# Antibody Fv variants against CutA

The target is divalent-cation tolerance protein CutA from Actinomycetota.

Target sequence (residues cited without a prefix): MTDQPDICEVVITAPDEAWLLAFTRQLVERRLAACGHHASIRSIYTWQHSIEAHQETRVALHTRAEHVPAIIETTNNQHPYEVPCVIATPIIHANPEYAQWIIDSTNDPT

Starting Fv (heavy chain H: and light chain L:, each numbered sequentially): VH: QVQLVQSGAEVKKPGASVKVSCKAFGYISLAVRVHWVRQAPGQGLEWVGWIRPLNGDTNYAQKFQGRVTMTRDTSISTAYMELSRLRSDDTAVYYCARPYNRIRSFGIWGQGTMVTVSS VL: DIQMTQSPSSVSASVGDRVTIACRASESIVIFLNWYQQRPGKAPQLLIYATSNLHSGVPSRFSGSGSGTDFTLTINSLQPEDFATYYCQQYFRDTSTFGGGTKLEIK

Backbone model:
């Protein structure tokens, strides 16, 4: 328990739910993430000096911190946005059984 | 408003190289890529590749691997595409293009640069 | 690479007609297909992005639909300025390809 790899939440947003669901499935199949939790969101942001408002989809992934560089690289190569959101936040504490499940689910990524 | 202004027409012999420039006027983030697209006379559009000004990363269409080099000079807001070992079938108008909005699309185009390769 | 097949290669039509142009991708691109209009001697212009979103300033007579591999551009009530060549483009991942184009000519 106390010697486990660091775990984190990775957030990715996208314009299309079907795309993001398929992308999450790829990451889970490759053992780069244990799971992804999806939600519809409303976004407000600046792009090229204009304020835009759109509906988007969001996934929160649970994984190891050591997998974040590979997730970022994969997102940059495949994501439909010009500048995609892919950010990681540390999980400072979790119930031990869930933390172990994240670790077990992300062994030997491909 | 972002505008892209390209260098002037070029005439080259087979085997030479050409370097086309694309200067941006107006604000655009260094994270936003510059794309190159060519069009041979009477033909369709062909994607050549992109460069990301922020870090110089590039990606080229397989057809152009080994012959194209894209570079940039961020101090003058200019991207470059160099095509080497020119052949007559490289004769085309070369465009630079950039996204207008967040989703990948080419909403901002340069005026085009005619490159003619003839012996 | 994802190949884009565009049909027809040309179409003749009259002012006021409804015209439909098809584009098919060799594998799913979800909704990440763009449409461009090109008038003779001019650079292409973005018409529609992500299947159905009209670019700023594009008239509402233009519309796009589809998903996956099959996409359609529709022009309702064709106008004289619409006689041009139209290209679809996939930009699903970090590479892009264009369809072969459709030339729209006045009948």
């Amino acid at each position: 328990m106390t010697d486990q790899p660091d775990i984190c939440e990775v957030v990715i947003t996208a314009p299309d739910e079907a795309w993001l669901l398929a992308f999450t499935r790829q990451l889970v199949e490759r053992r780069l993430a244990a799971c992804g939790h999806h939600a519809s969101i409303r976004s407000i942001y600046t792009w090229q000096h204009s304020i835009e408002a759109h509906q988007e989809t969001r996934v929160a992934l649970h994984t190891r911190a050591e997998h974040v560089p590979a997730i970022i690289e994969t997102t940059n190569n495949q994501h439909p946005y010009e500048v995609p959101c892919v950010i990681a936040t540390p999980i400072i504490h979790a119930n031990p059984e869930y933390a172990q499940w994240i670790i077990d689910s992300t062994n030997d990524p491909t | 408003q972002v505008q892209l202004v390209q260098s002037g027409a070029e005439v080259k012999k087979p085997g030479a190289s050409v370097k086309v420039s694309c200067k941006a006027f107006g604000y655009i983030s260094l994270a936003v890529r510059v794309h190159w697209v060519r069009q041979a006379p009477g033909q369709g559009l062909e994607w050549v590749g992109w460069i990301r000004p922020l870090n110089g990363d590039t990606n080229y269409a397989q057809k152009f691997q080994g012959r194209v080099t894209m570079t940039r000079d961020t101090s003058i807001s200019t991207a470059y595409m160099e095509l080497s070992r020119l052949r007559s079938d490289d004769t085309a108008v070369y465009y630079c293009a950039r996204p207008y909005n967040r989703i990948r699309s080419f909403g901002i185009w340069g005026q085009g640069t005619m490159v003619t390769v003839s012996s | 690479d994802i190949q884009m097949t565009q049909s027809p290669s040309s179409v003749s039509a009259s002012v006021g007609d409804r015209v439909t142009i098809a584009c098919r991708a060799s594998e799913s691109i979800v909704i990440f297909l763009n449409w461009y209009q090109q008038r003779p001697g001019k650079a292409p212009q973005l018409l529609i992005y992500a299947t159905s979103n009209l670019h700023s300033g594009v008239p509402s007579r233009f519309s796009g639909s589809g998903s996956g591999t099959d996409f359609t551009l529709t022009i309702n009530s064709l106008q004289p300025e619409d006689f041009a060549t139209y290209y679809c483009q996939q930009y699903f991942r970090d590479t892009s390809t264009f369809g072969g184009g459709t030339k729209l000519e006045i009948k």

All structures and effects on binding described here come from computation, not experiment.

Variant 1. Predicted affinity after H:Y100→V, in CDR-H3, stands level with that of the starting Fv, which remains the baseline. The tyrosine hydrogen-bonds to W47 through its backbone, whereas valine only grazes W47 and Q48. H:R33 gains a hydrogen bond to the N76 backbone. The aromatic ring seems to contribute little.

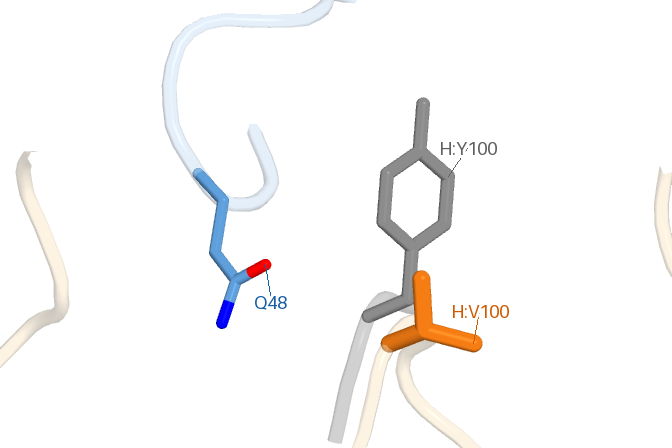
H:Y100→V near Q48, with the old side chain in gray, the new one in orange and the target in blue. In every panel, a dashed line is a polar contact in that particular model; only those that persist from model to model count as bonds in the text.

Variant 2. If L:V30→Y is introduced into CDR-L1, binding is predicted to improve. Valine touches only W19, while tyrosine lies against A18, W19 and A22, so the larger ring probably helps by covering more of this nonpolar helix surface. Nearby, L:Y91 picks up P80 and L:F32 loses P15. This variant becomes the baseline.

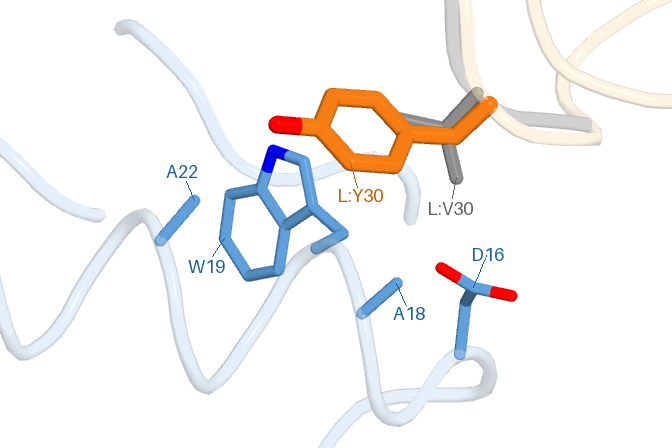
L:V30→Y with target residues D16, A18, W19 and A22.

Variant 3. CDR-H3 is changed by H:R102→Y, and what follows is impaired binding in the model. Tyrosine keeps the arginine's packing against Y45, W47 and Y81 and its backbone hydrogen bond with E82, but cannot form the salt bridge to E56. The missing charge is a likely cause, although the hydrogen bonds from H:R52 to E82 and L:D94 to N77 also disappear. The baseline stays.

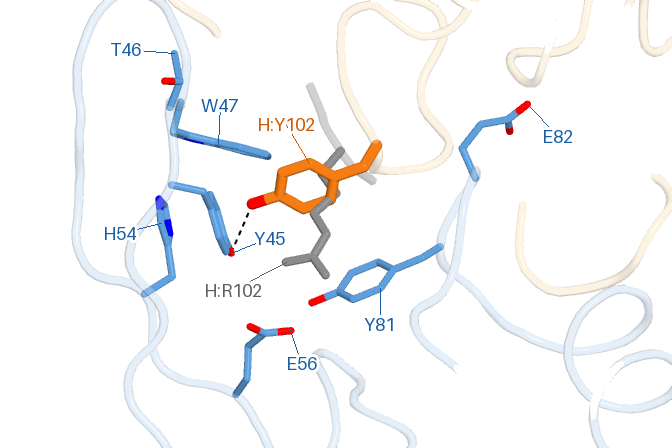
H:R102→Y among target residues including Y45, W47, E56 and Y81.

Variant 4. As a result of H:R102→L and the CDR-L3 mutation L:D94→T, predicted affinity decreases. Leucine retains the three aromatic neighbors and the backbone bond with E82, but gives up the E56 salt bridge. Threonine still rests against N77 without the aspartate's backbone hydrogen bond. Either mutation could be responsible, and neither is kept.

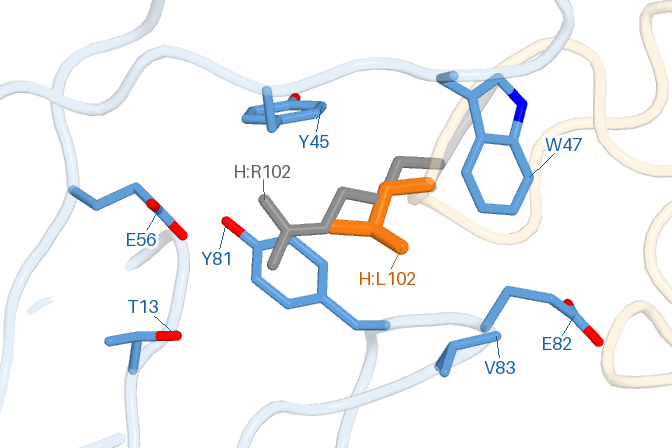
H:R102→L with surrounding target residues, including Y45, W47, E56 and Y81.

Variant 5. The CDR-H3 pair H:I103→P and H:R104→K is predicted to be neutral for binding. Proline keeps the isoleucine's contact with Y81 but loses P15. Where arginine lies against Y81 and E82, lysine lies against P80 and Y81 and hydrogen-bonds to the H79 and P80 backbones. Gains and losses may offset each other, and the baseline is unchanged.

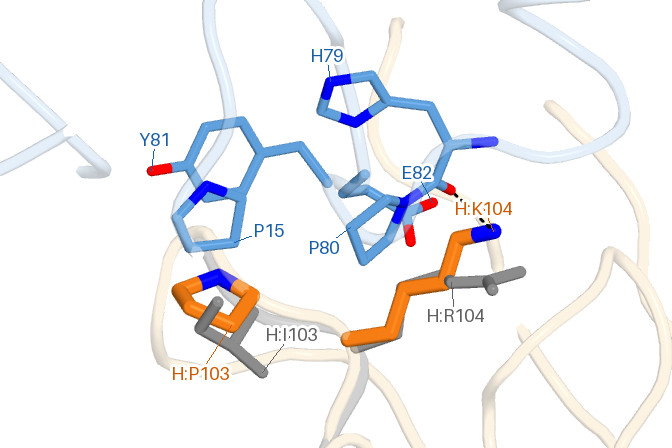
H:I103→P and H:R104→K with target residues P15 and H79 to E82.

Variant 6. For H:S29→G, in CDR-H1, the computed consequence is that binding holds. Neither serine nor glycine makes a lasting contact with the target in this comparison, which may be why the hydroxyl is dispensable. The baseline keeps serine.

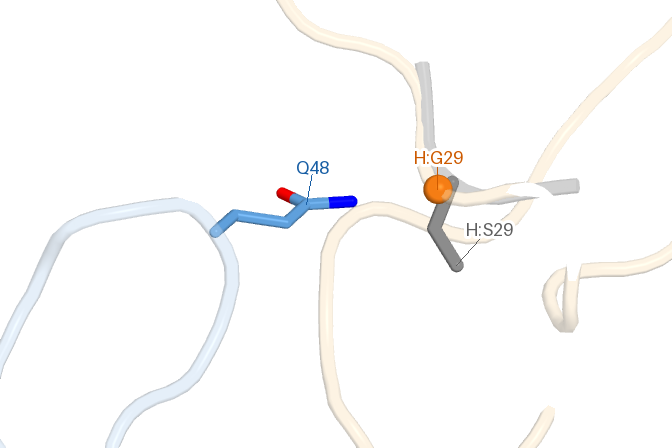
H:S29→G with target residue Q48.

Variant 7. Modelled affinity after H:R33→K, in CDR-H1, is on a par with the baseline's. Lysine preserves the hydrogen bond from the binder's backbone to E82 but loses the salt bridge to that residue. This charge pair therefore appears to add little. The mutation is not carried forward.

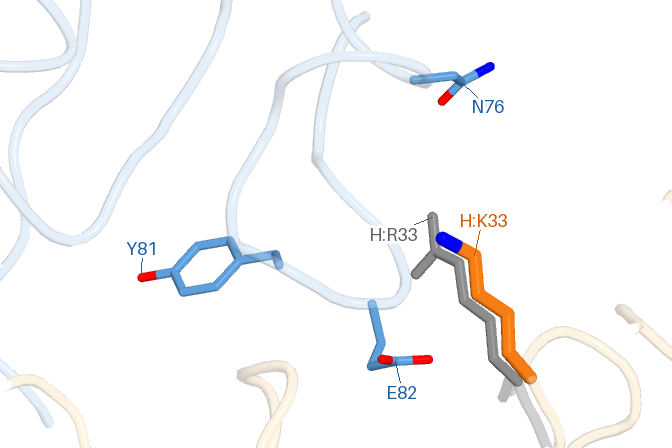
H:R33→K with target residues N76, Y81 and E82.

Variant 8. If H:R98→F is made in CDR-H3, binding is expected to stay about the same. Arginine has no persistent target contact, and phenylalanine merely brushes Q48. Other contacts shift without evident net benefit: for example, H:R104 gains hydrogen bonds to the N76 and Y81 backbones while H:R52 loses its bond to E82. The baseline stands.

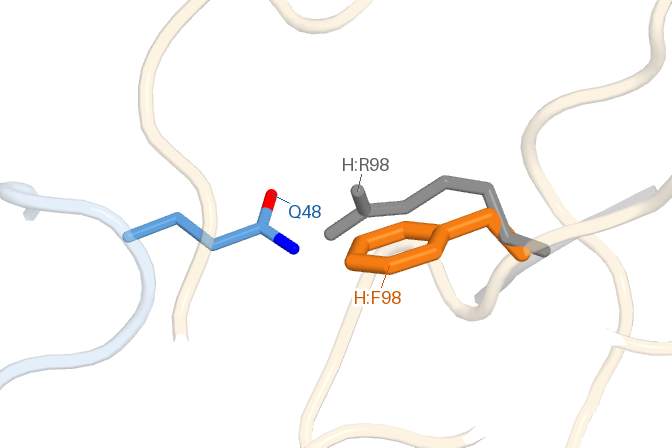
H:R98→F with target residue Q48.

Variant 9. The binder is changed by H:R98→N and H:R102→G, and a large predicted impairment follows. The complex cannot be modelled reliably, so the new contacts are unknown. Glycine has no side chain to replace the aromatic packing and salt bridge of H:R102, a plausible cause that cannot be separated from the change at H:98. Both mutations are dropped.

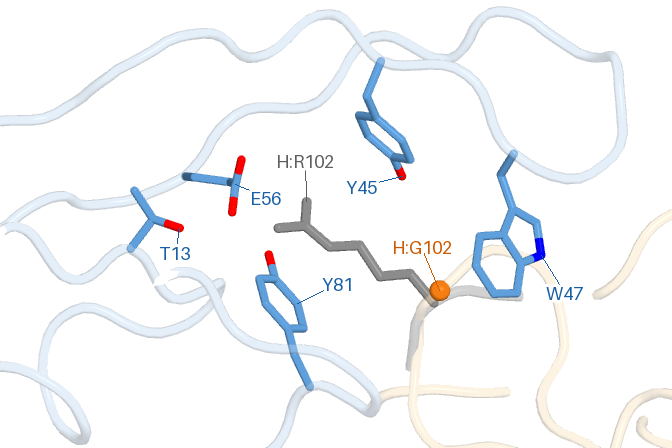
H:R102→G with target residues T13, Y45, W47, E56 and Y81.

Variant 10. As a result of H:R98→E and H:R102→H, computed affinity falls. The binder's placement is again too uncertain to assign contacts. Histidine is shorter than arginine and mostly uncharged, so it would probably pair poorly with E56, though the charge reversal at H:98 may also matter. The baseline is retained.

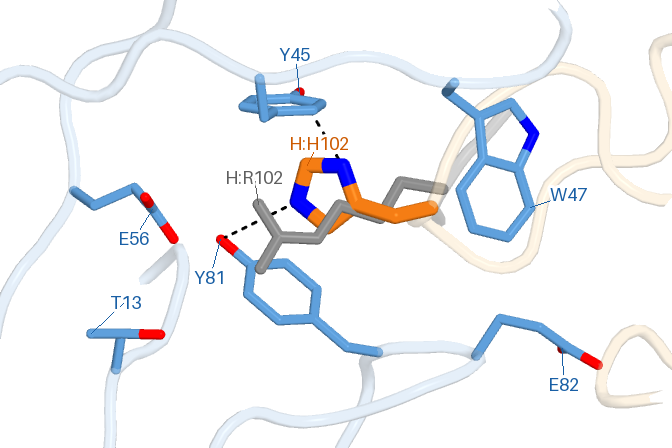
H:R102→H among target residues including Y45, W47, E56 and Y81.

Variant 11. The prediction for H:R104→K alone is strongly stabilizing for binding. Lysine keeps the contacts with Y81 and E82 and adds packing against P80, a hydrogen bond to the H79 backbone and a backbone-to-backbone bond with P80. Its slimmer tip may fit this target loop better. L:F32 also regains P15, and L:F92 replaces L:Y91 against P80. Variant 5 has the same lysine without the benefit, which suggests that proline at H:103 cancels it, perhaps by losing P15 or constraining CDR-H3. The single mutation joins the baseline.

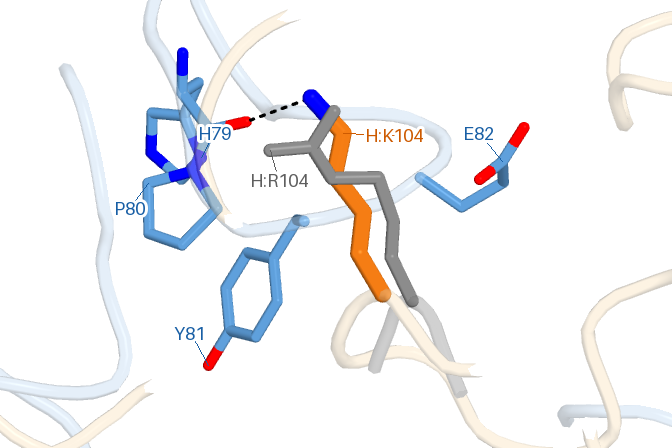
H:R104→K with target residues H79, P80, Y81 and E82.

Variant 12. For H:P99→S together with H:N101→Y, both in CDR-H3, the predicted consequence is that binding improves. Serine keeps the proline's contact with E82 and adds a hydrogen bond to it, which proline cannot donate. At H:101, asparagine skims W47, and tyrosine only skims W47 and E82. Elsewhere, H:R52 regains its bond to the E82 backbone and H:Y27 reaches Q48. Better hydrogen bonding around E82 may explain the gain, but neither mutation is tested alone. Both enter the baseline.

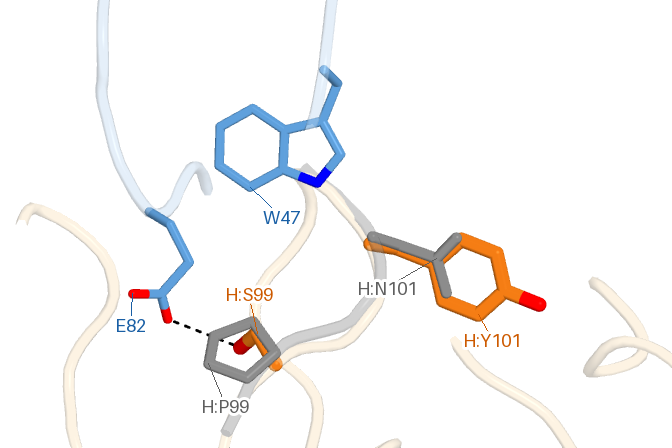
H:P99→S and H:N101→Y with target residues W47 and E82.

Variant 13. Predicted affinity after L:R93→Y, in CDR-L3, stands about even with the baseline's. Both side chains rest against Q78, so this contact does not seem to need a positive charge. Arginine stays.

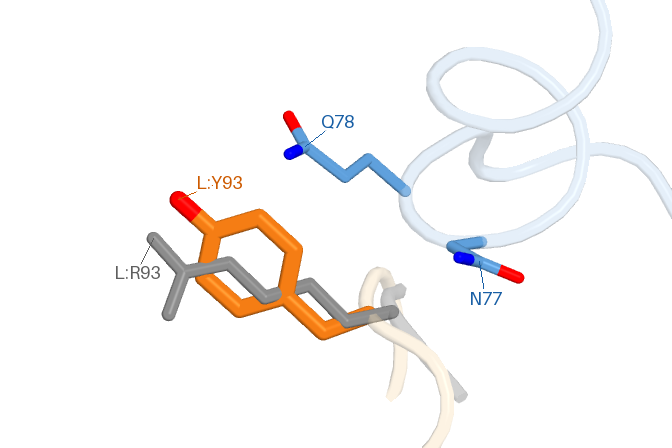
L:R93→Y with target residues N77 and Q78.

Variant 14. If L:F92→L is introduced into CDR-L3, modelled binding remains much the same. Phenylalanine sits against W19 and P80, while leucine makes only glancing contact with W19, Q78, H79 and P80. The contacts do not explain why the looser packing is tolerated. The baseline keeps phenylalanine.

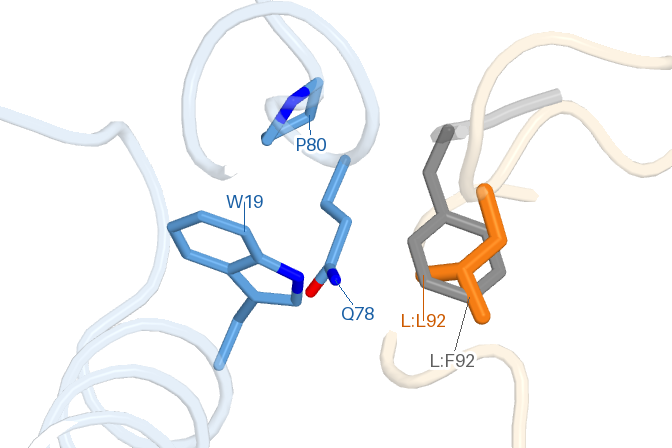
L:F92→L with target residues W19, Q78 and P80.

Variant 15. Changing the binder by L:D94→I has no net effect on predicted binding. Isoleucine preserves the backbone-to-backbone hydrogen bond with N77 and adds packing there, while H:R52 loses its bond to E82. An interaction made through the main chain can plausibly accept quite different side chains. The mutation is not adopted.

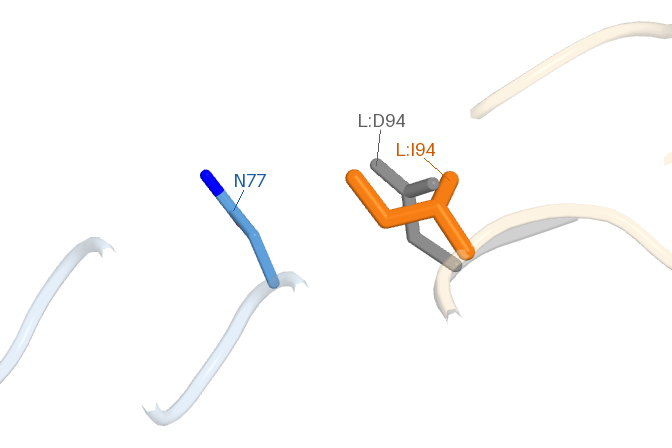
L:D94→I with target residue N77.

Variant 16. With H:V32→I in CDR-H1, computed affinity holds. Valine contacts W47 and E82, whereas isoleucine contacts W47 and Q48. The extra carbon appears to trade one neighbor for another, and the baseline stays as it is.

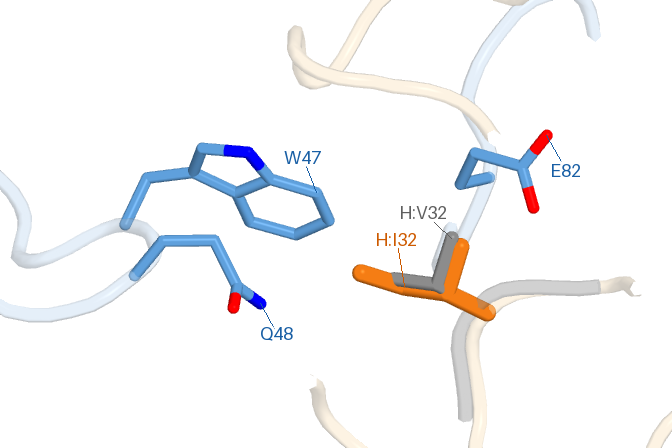
H:V32→I with target residues W47, Q48 and E82.

The best design overall is variant 12, which carries L:V30→Y, H:P99→S, H:N101→Y and H:R104→K. Its predicted binding is far better than that of the starting Fv, and its interface is modelled with confidence.

Final sequence: VH: QVQLVQSGAEVKKPGASVKVSCKAFGYISLAVRVHWVRQAPGQGLEWVGWIRPLNGDTNYAQKFQGRVTMTRDTSISTAYMELSRLRSDDTAVYYCARSYYRIKSFGIWGQGTMVTVSS VL: DIQMTQSPSSVSASVGDRVTIACRASESIYIFLNWYQQRPGKAPQLLIYATSNLHSGVPSRFSGSGSGTDFTLTINSLQPEDFATYYCQQYFRDTSTFGGGTKLEIK

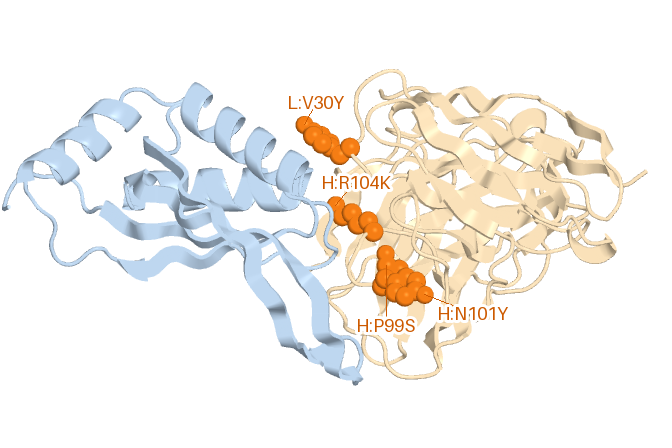
The whole final complex, with the target in pale blue, the binder in pale orange and the side chains that differ from the start as orange spheres.

Against CutA, the predictions favor an interface centered on CDR-H3. Arginine is preferred at H:102, where it lies against Y45, W47 and Y81 and pairs with E56. Lysine is strongly preferred to arginine at H:104, along the H79 to E82 loop, with isoleucine at H:103 reaching P15 and Y81. Serine at H:99 and tyrosine at H:101 are favored as a pair, in a design where H:R33, H:R52, H:S99 and H:R102 all hydrogen-bond with E82. On the light chain, a large aromatic side chain, tyrosine, suits L:30 over A18, W19 and A22, while L:F32 spans P15, D16, W19 and P80.

The single substitutions tried at H:29, H:32, H:33, H:98, H:100 and L:92 to L:94 leave predicted binding about the same, so these positions appear to allow some freedom. The predictions argue against proline at H:103 beside H:K104, and against replacing H:R102. Every variant lacking that arginine fares worse, even where the aromatic packing survives.